Side-chain swaps in a minibinder against a Caldivirga sterol-binding domain protein

The target is a sterol-binding domain protein from Caldivirga.

Target sequence: MDLRYLSMSTSNDPYALIEAKVKEAEKLLSNVKGVKVFQFKGNDYEPFYVMVNNGSLTINKGIHSNPTLTIQVSGDVLAKLLNGQMDPVQAYLSGLIRLSGDLMEAMTLVSLITH

Starting minibinder sequence: MSELRKILREIIEKLKKILEEKEAEEKLRSIFRLFLEIAERYKGSEDEELSRLGKNFAIHNKKLEKKSPKGSSSYYKSYIRFMLEMFEKYLEEN

All structures and outcomes described here are computed predictions, and none has been tested by experiment.

1. The first step applies p.Ile59Asn/p.Met86Ile to the starting binder. Ile59, on helix 3, grazes target Val32 and Ser111, while Met86, on helix 4, rests against target Tyr92, Leu103 and Ala106. The modelled interaction is about as strong as before, so the starting design remains the current lead. Asn59 only brushes target Asn31, and binder Glu85 loses its hydrogen bond to target Tyr92. Ile86 keeps the methionine's partners, which may explain why little changes.

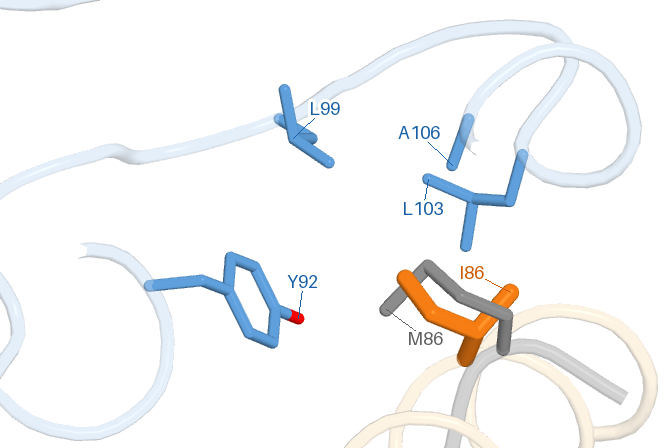
The p.Met86Ile swap, with the old side chain in gray, the new one in orange, and target Tyr92, Leu99, Leu103 and Ala106 in blue. Throughout, dashed lines are the polar contacts of just the one model drawn; the description keeps to bonds found in a majority of the models.

2. With p.Phe57Tyr/p.Phe82Tyr, two binder rings each acquire a hydroxyl. Phe57, on helix 3, contacts target Met107, and Phe82, on helix 4, sits among target Val89, Tyr92 and Val110. The pair underperforms in silico, and the binder can no longer be placed reliably. Burying a hydroxyl on a greasy surface is a plausible cost, though either swap could be responsible.

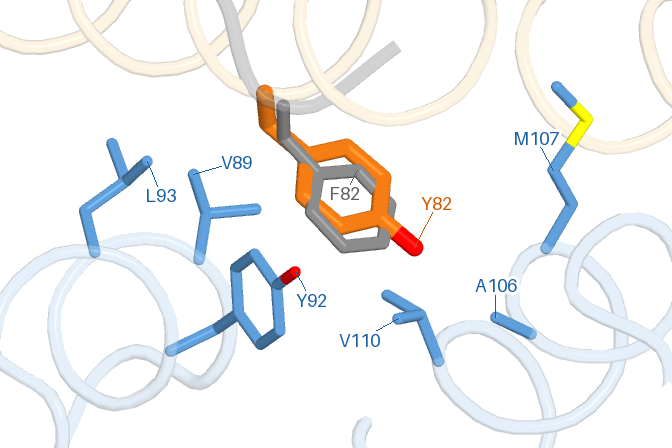
The p.Phe82Tyr swap among target Val89, Tyr92, Met107 and Val110.

3. The swap p.Arg52Glu reverses a charge on helix 3, where the arginine forms salt bridges with target Asp102 and Glu105, leans on target Met104 and lies near target Lys36. The result is a predicted loss. No dependable bound arrangement emerges, probably because an acid now faces the acidic residues that paired with the arginine.

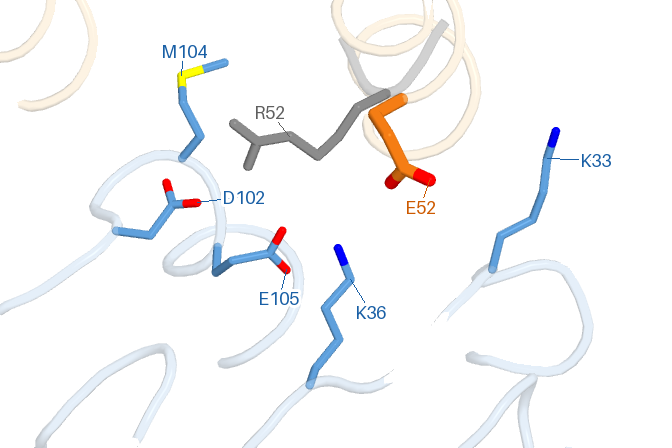
The p.Arg52Glu swap near target Lys36, Asp102, Met104 and Glu105.

4. Both swaps in p.Glu85Met/p.Phe87Val fall on helix 4. Glu85 lies against target Tyr92 and hydrogen-bonds to it, and Phe87 touches target Met107. Predicted binding is essentially unchanged, and neither swap is kept. Met85 reaches target Val89, Tyr92 and Leu93, while Val87 still meets target Met107. Wider nonpolar contact may offset the missing hydrogen bond and ring.

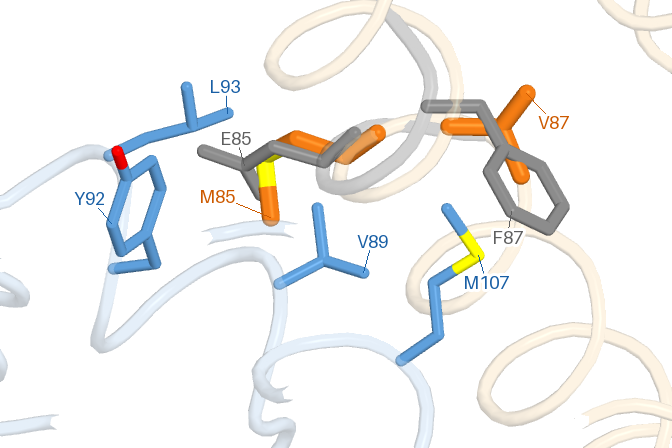
The p.Glu85Met/p.Phe87Val swaps with target Val89, Tyr92, Leu93 and Met107, the old binder superimposed on the new pose.

5. In p.Asn56Lys, a long, positive side chain replaces a helix 3 asparagine that only skims target Met104, Met107 and Thr108. By the model, this variant is less likely to bind. Its position on the target is uncertain, so any reason is tentative, but a charge may be poorly accommodated beside the methionines.

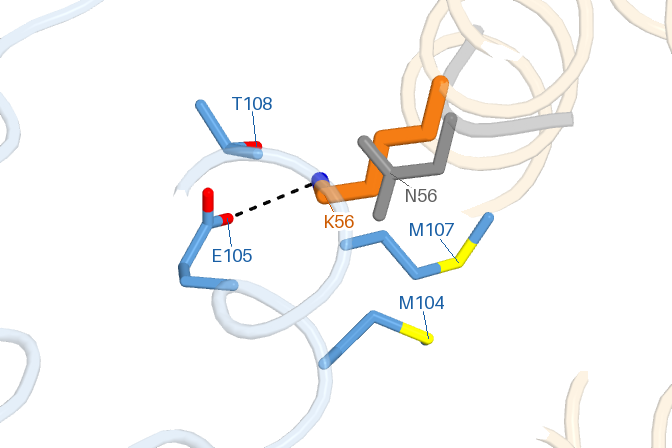
The p.Asn56Lys swap beside target Met104, Glu105, Met107 and Thr108.

6. The same lightly engaged asparagine becomes a polar ring in p.Asn56His. This variant performs on a par with the current lead in silico and is not adopted. His56 settles against target Met107, but binder His60 loses its packing there. The site seems to tolerate a largely neutral ring, perhaps by trading one contact for another.

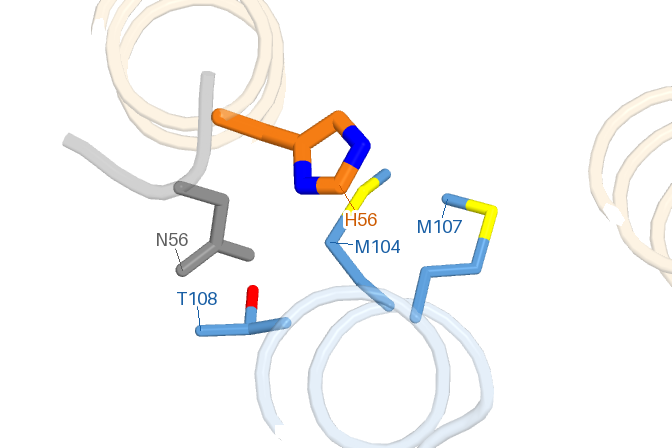
The p.Asn56His swap beside target Met104, Met107 and Thr108.

7. Next, p.Tyr75Lys/p.Phe82Gly replaces two aromatic residues of helix 4. Tyr75 scarcely reaches target Asp87, whereas Phe82 nestles against target Val89, Tyr92 and Val110. A large predicted loss follows, with no reliable placement of the binder. Glycine both removes the ring and tends to destabilize helices, making it the likelier cause, although this step does not separate the swaps.

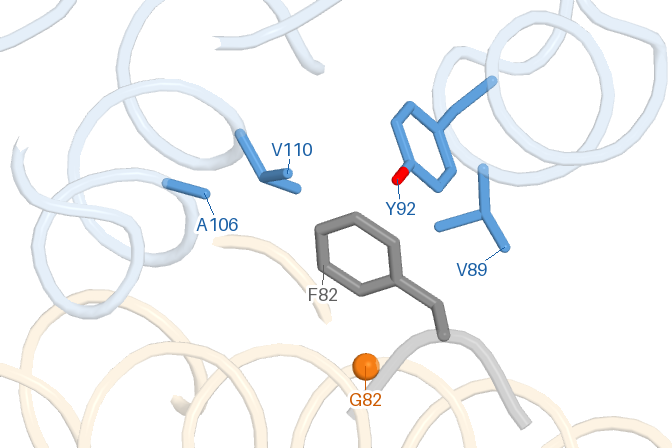
The p.Phe82Gly swap with target Val89, Tyr92, Ala106 and Val110, the variant superimposed on the earlier design's pose.

8. The step p.Lys63Ile/p.Glu93Gln removes two charges from the binder. Lys63, on helix 3, touches target Thr114 and hydrogen-bonds to its backbone; Glu93, at the end of helix 4, grazes target Gly101 and Leu103. The modelled interaction gets stronger, and this variant becomes the current lead. Ile63 rests on target Ser111, Gln93 stays marginal, and binder Tyr79 gains contact with target Val89. A compact nonpolar residue may seat helix 3 better, but removing the acid could also contribute.

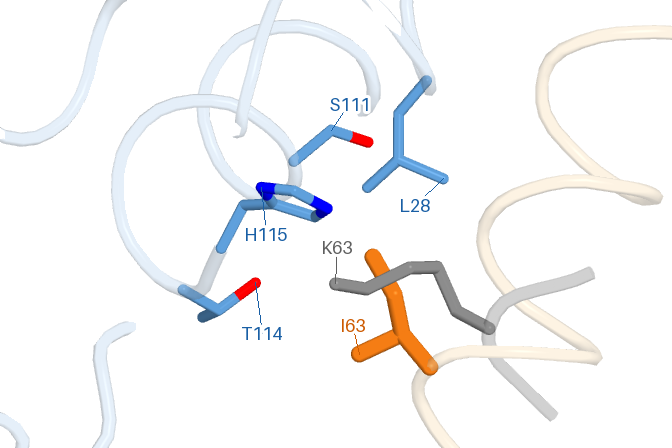
The p.Lys63Ile swap with target Leu28, Ser111, Thr114 and His115.

9. The pair p.Asn56Tyr/p.Phe82Val enlarges one binder side chain and shrinks another. In the current lead, Asn56 touches target Met107 and hydrogen-bonds to target Thr108, while Phe82 contacts target Val89, Tyr92, Ala106 and Val110. Together the swaps are expected to hurt. Tyr56 lies against target Met104 and Met107 without the hydrogen bond, and Val82 meets target Tyr92, Leu93 and Met107. Binder His60 also loses its bond to the backbone of target Met107. Valine may be too small to fill the ring's place, though the tyrosine could share the blame.

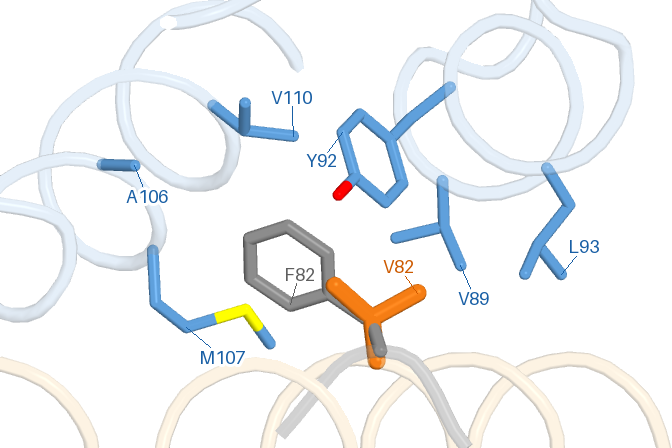
The p.Phe82Val swap among target Val89, Tyr92, Leu93, Ala106, Met107 and Val110.

10. The single swap p.Glu85Asp shortens a helix 4 acid that, in the current lead, touches target Tyr92 without hydrogen-bonding to it. The variant outperforms that lead by a wide margin in silico and replaces it. Asp85 both contacts and hydrogen-bonds to the tyrosine, and binder Phe82 and Met86 now reach target Met107. The shorter side chain probably positions its carboxylate well while letting the helix settle. The bond alone may not explain the gain, since earlier variants lost it at no clear net cost.

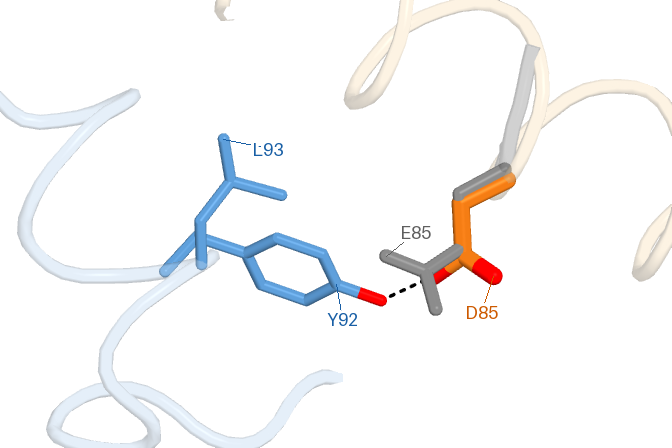
The p.Glu85Asp swap next to target Tyr92 and Leu93.

11. In p.Leu36Glu/p.Met86Ile, the helix 2 leucine has no persistent target contact, whereas the helix 4 methionine touches target Tyr92, Leu99, Leu103, Ala106 and Met107. The outcome is a predicted gain, and both swaps are carried forward. Glu36 stays off the interface and Ile86 contacts only target Tyr92 and Ala106, while binder Phe57 and His60 regain target Met107 and Val110, respectively. Isoleucine may leave its neighbours more room, but it brought no net gain in step 1, so its setting or Glu36 may matter.

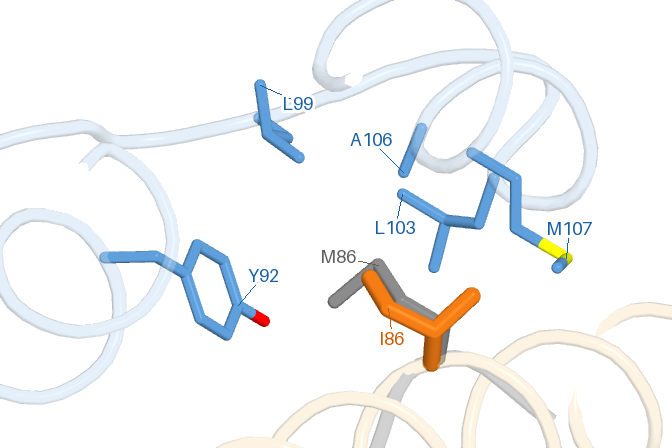
The p.Met86Ile swap with target Tyr92, Leu99, Leu103, Ala106 and Met107.

12. The swaps p.Ala39Val/p.Tyr75Ala alter a helix 2 alanine outside the interface and a helix 4 tyrosine that now lies against target Asp87 and hydrogen-bonds to it. The modelled interaction gets weaker. Neither new residue holds a target contact, and binder Ile63 parts from target Thr114. Loss of the tyrosine's bond is the simplest explanation, although Val39 might affect the binder's fold.

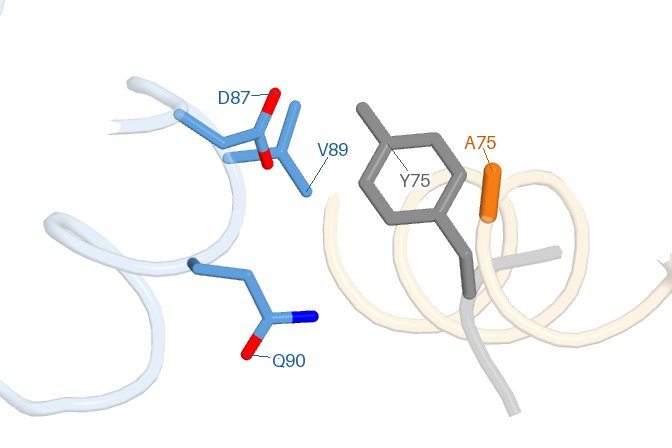
The p.Tyr75Ala swap near target Asp87, Val89 and Gln90.

13. On helix 2, p.Arg33Lys exchanges one basic residue for another at a position with no lasting target contact. The model sees little difference, and the current lead stands. Lysine also stays clear of the target and preserves the charge, which presumably accounts for the result.

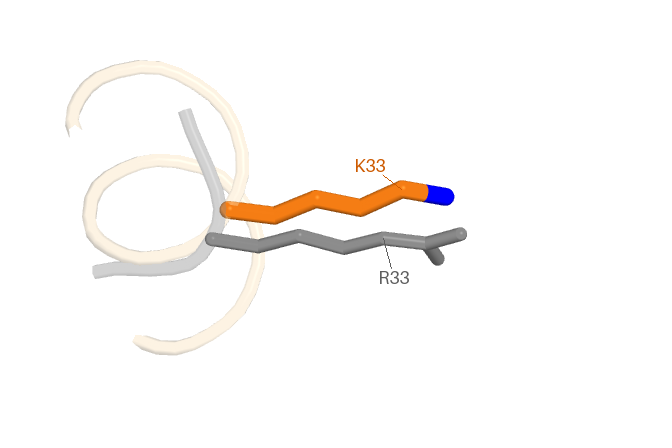
The p.Arg33Lys swap, with no target residue near enough to be drawn.

14. The step p.Leu53Asn/p.Lys89Glu changes a helix 3 leucine that brushes target Met104 and a helix 4 lysine that lies along target Leu103. By the model, binding becomes far less likely. Both new residues keep those contacts, but binder Phe57 leaves target Met107, and binder His60 loses its backbone hydrogen bond there and its contact with target Val110. The damage appears indirect: asparagine may unsettle helix 3, or Glu89 may repel binder Asp85, one turn away.

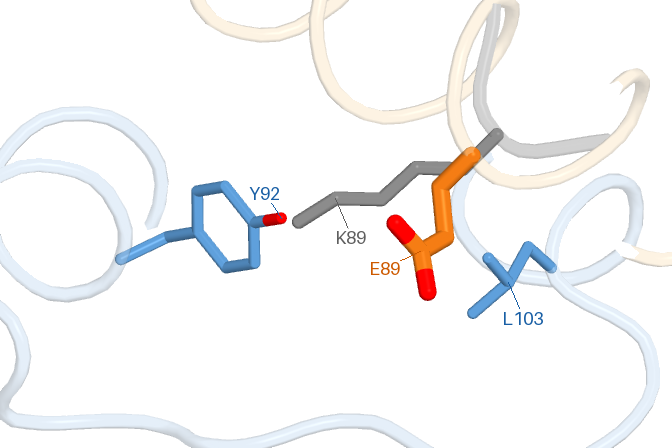
The p.Lys89Glu swap with target Tyr92 and Leu103.

15. Here p.Phe57Tyr is made alone, adding a hydroxyl to the helix 3 ring that contacts target Met107. It underperforms the current lead in silico. Tyr57 makes no consistent target contact, binder His60 again loses its bond to target Met107, and binder Phe82 separates from target Ala106. In keeping with step 2, this position appears to suit a wholly nonpolar ring.

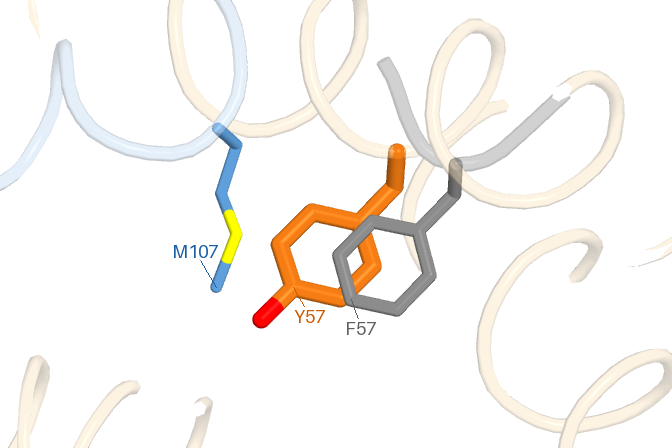
The p.Phe57Tyr swap beside target Met107.

16. Near the end of helix 4, p.Lys89Glu/p.Gln93Met replaces two residues that both rest on target Leu103. The combination is expected to hurt. Glu89 retains that contact, while Met93 hardly reaches the leucine. Glu89 has now appeared in two predicted losses, which casts suspicion on the charge reversal without isolating it.

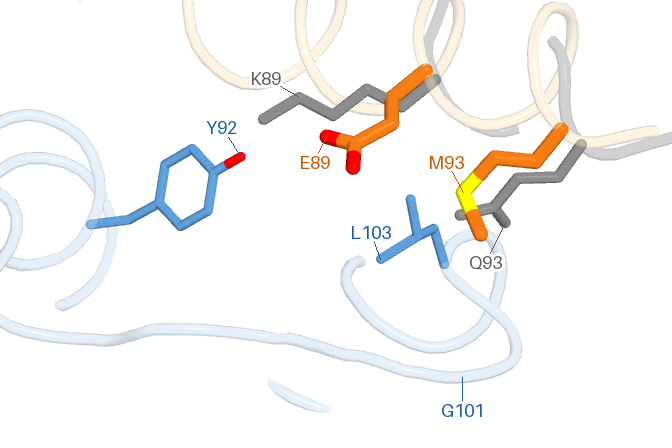
The p.Lys89Glu/p.Gln93Met swaps with target Tyr92, Gly101 and Leu103.

17. The swap p.Gln93Phe puts a ring in place of that same glutamine beside target Leu103. Predicted binding stays about level, and the glutamine is retained. Phe93 finds no stable partner on the target, and binder Arg52 loses its salt bridge to target Glu105. The contact at binder position 93 thus seems dispensable, which points further toward Glu89 in the previous step.

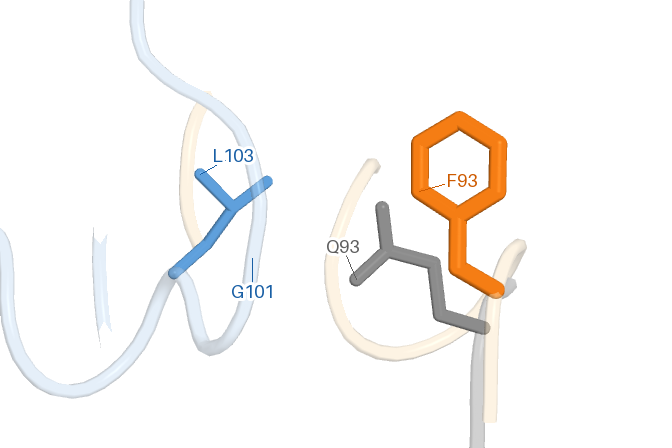
The p.Gln93Phe swap near target Gly101 and Leu103.

18. In p.Ile7Val/p.Lys55Phe, the helix 1 isoleucine has no regular target contact, and the helix 3 lysine touches target Asn31. The pair is expected to help and joins the current lead. Val7 remains outside the interface, Phe55 spans target Leu28 and Asn31, and binder Lys89 regains a hydrogen bond to target Tyr92. Added nonpolar contact with the leucine is a likely reason, though a contribution from Val7 cannot be excluded.

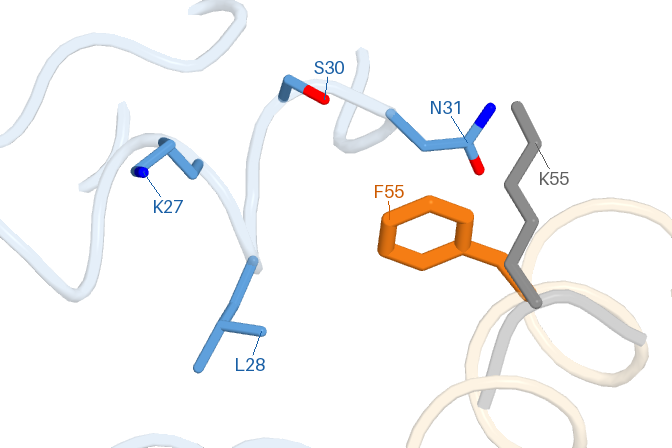
The p.Lys55Phe swap with target Lys27, Leu28, Ser30 and Asn31.

19. The swap p.Leu8Phe enlarges a helix 1 residue that contacts target Met104. The modelled interaction gets much weaker. Phe8 still touches the methionine, but binder Arg52 trades its hydrogen bond to target Thr108 for contacts with target Asp102 and Met104. Farther away, binder Ile63 leaves target Thr114, and binder Tyr75 loses its bond to target Asp87. The bulkier ring may act as a wedge that tilts the binder.

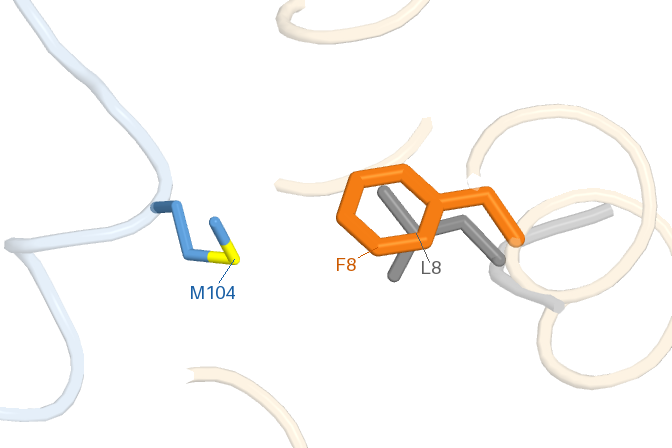
The p.Leu8Phe swap beside target Met104.

The best design overall is the one from step 18, which carries p.Ile7Val/p.Leu36Glu/p.Lys55Phe/p.Lys63Ile/p.Glu85Asp/p.Met86Ile/p.Glu93Gln. It far outperforms the starting design in silico, and its interface is predicted with confidence.

Final sequence: MSELRKVLREIIEKLKKILEEKEAEEKLRSIFRLFEEIAERYKGSEDEELSRLGFNFAIHNKILEKKSPKGSSSYYKSYIRFMLDIFEKYLEQN

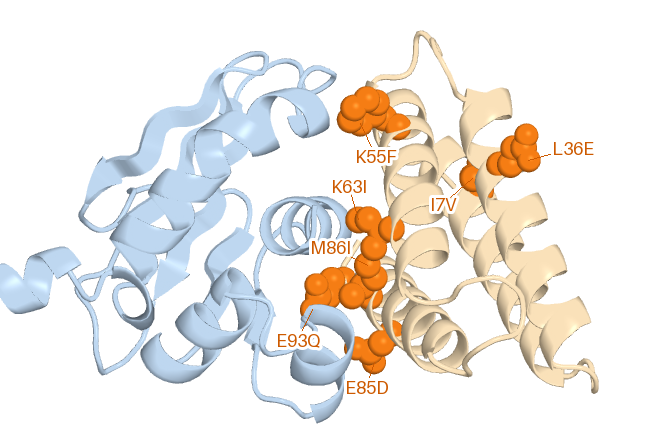
The whole final complex, with the target in pale blue, the binder in pale orange, and side chains that differ from the start as orange spheres.

The predictions favor a binder whose helices 3 and 4 cover the target's largely nonpolar surface at Val89, Tyr92, Met104, Ala106, Met107 and Val110. On the binder, that means phenylalanine at positions 57 and 82, a nonpolar residue such as isoleucine at 86, and a side chain of leucine's size at 8. Binder Phe55 and Ile63 extend the contact to target Leu28 and Thr114, respectively, although each arrived with a second swap.

Around this core, the predictions favor well-placed polar groups, most clearly the short acid Asp85 facing target Tyr92. Binder Arg52 supplies a positive charge near target Glu105, binder Tyr75 bonds to target Asp87, and binder His60 makes a bond to the backbone of target Met107 whose loss accompanies several predicted setbacks.

Single swaps in the binder argue against an acid at 52, lysine at 56, tyrosine at 57 and phenylalanine at 8. Paired swaps argue, less directly, against replacing Phe82 or Tyr75, placing asparagine at 53, or reversing the charge of Lys89.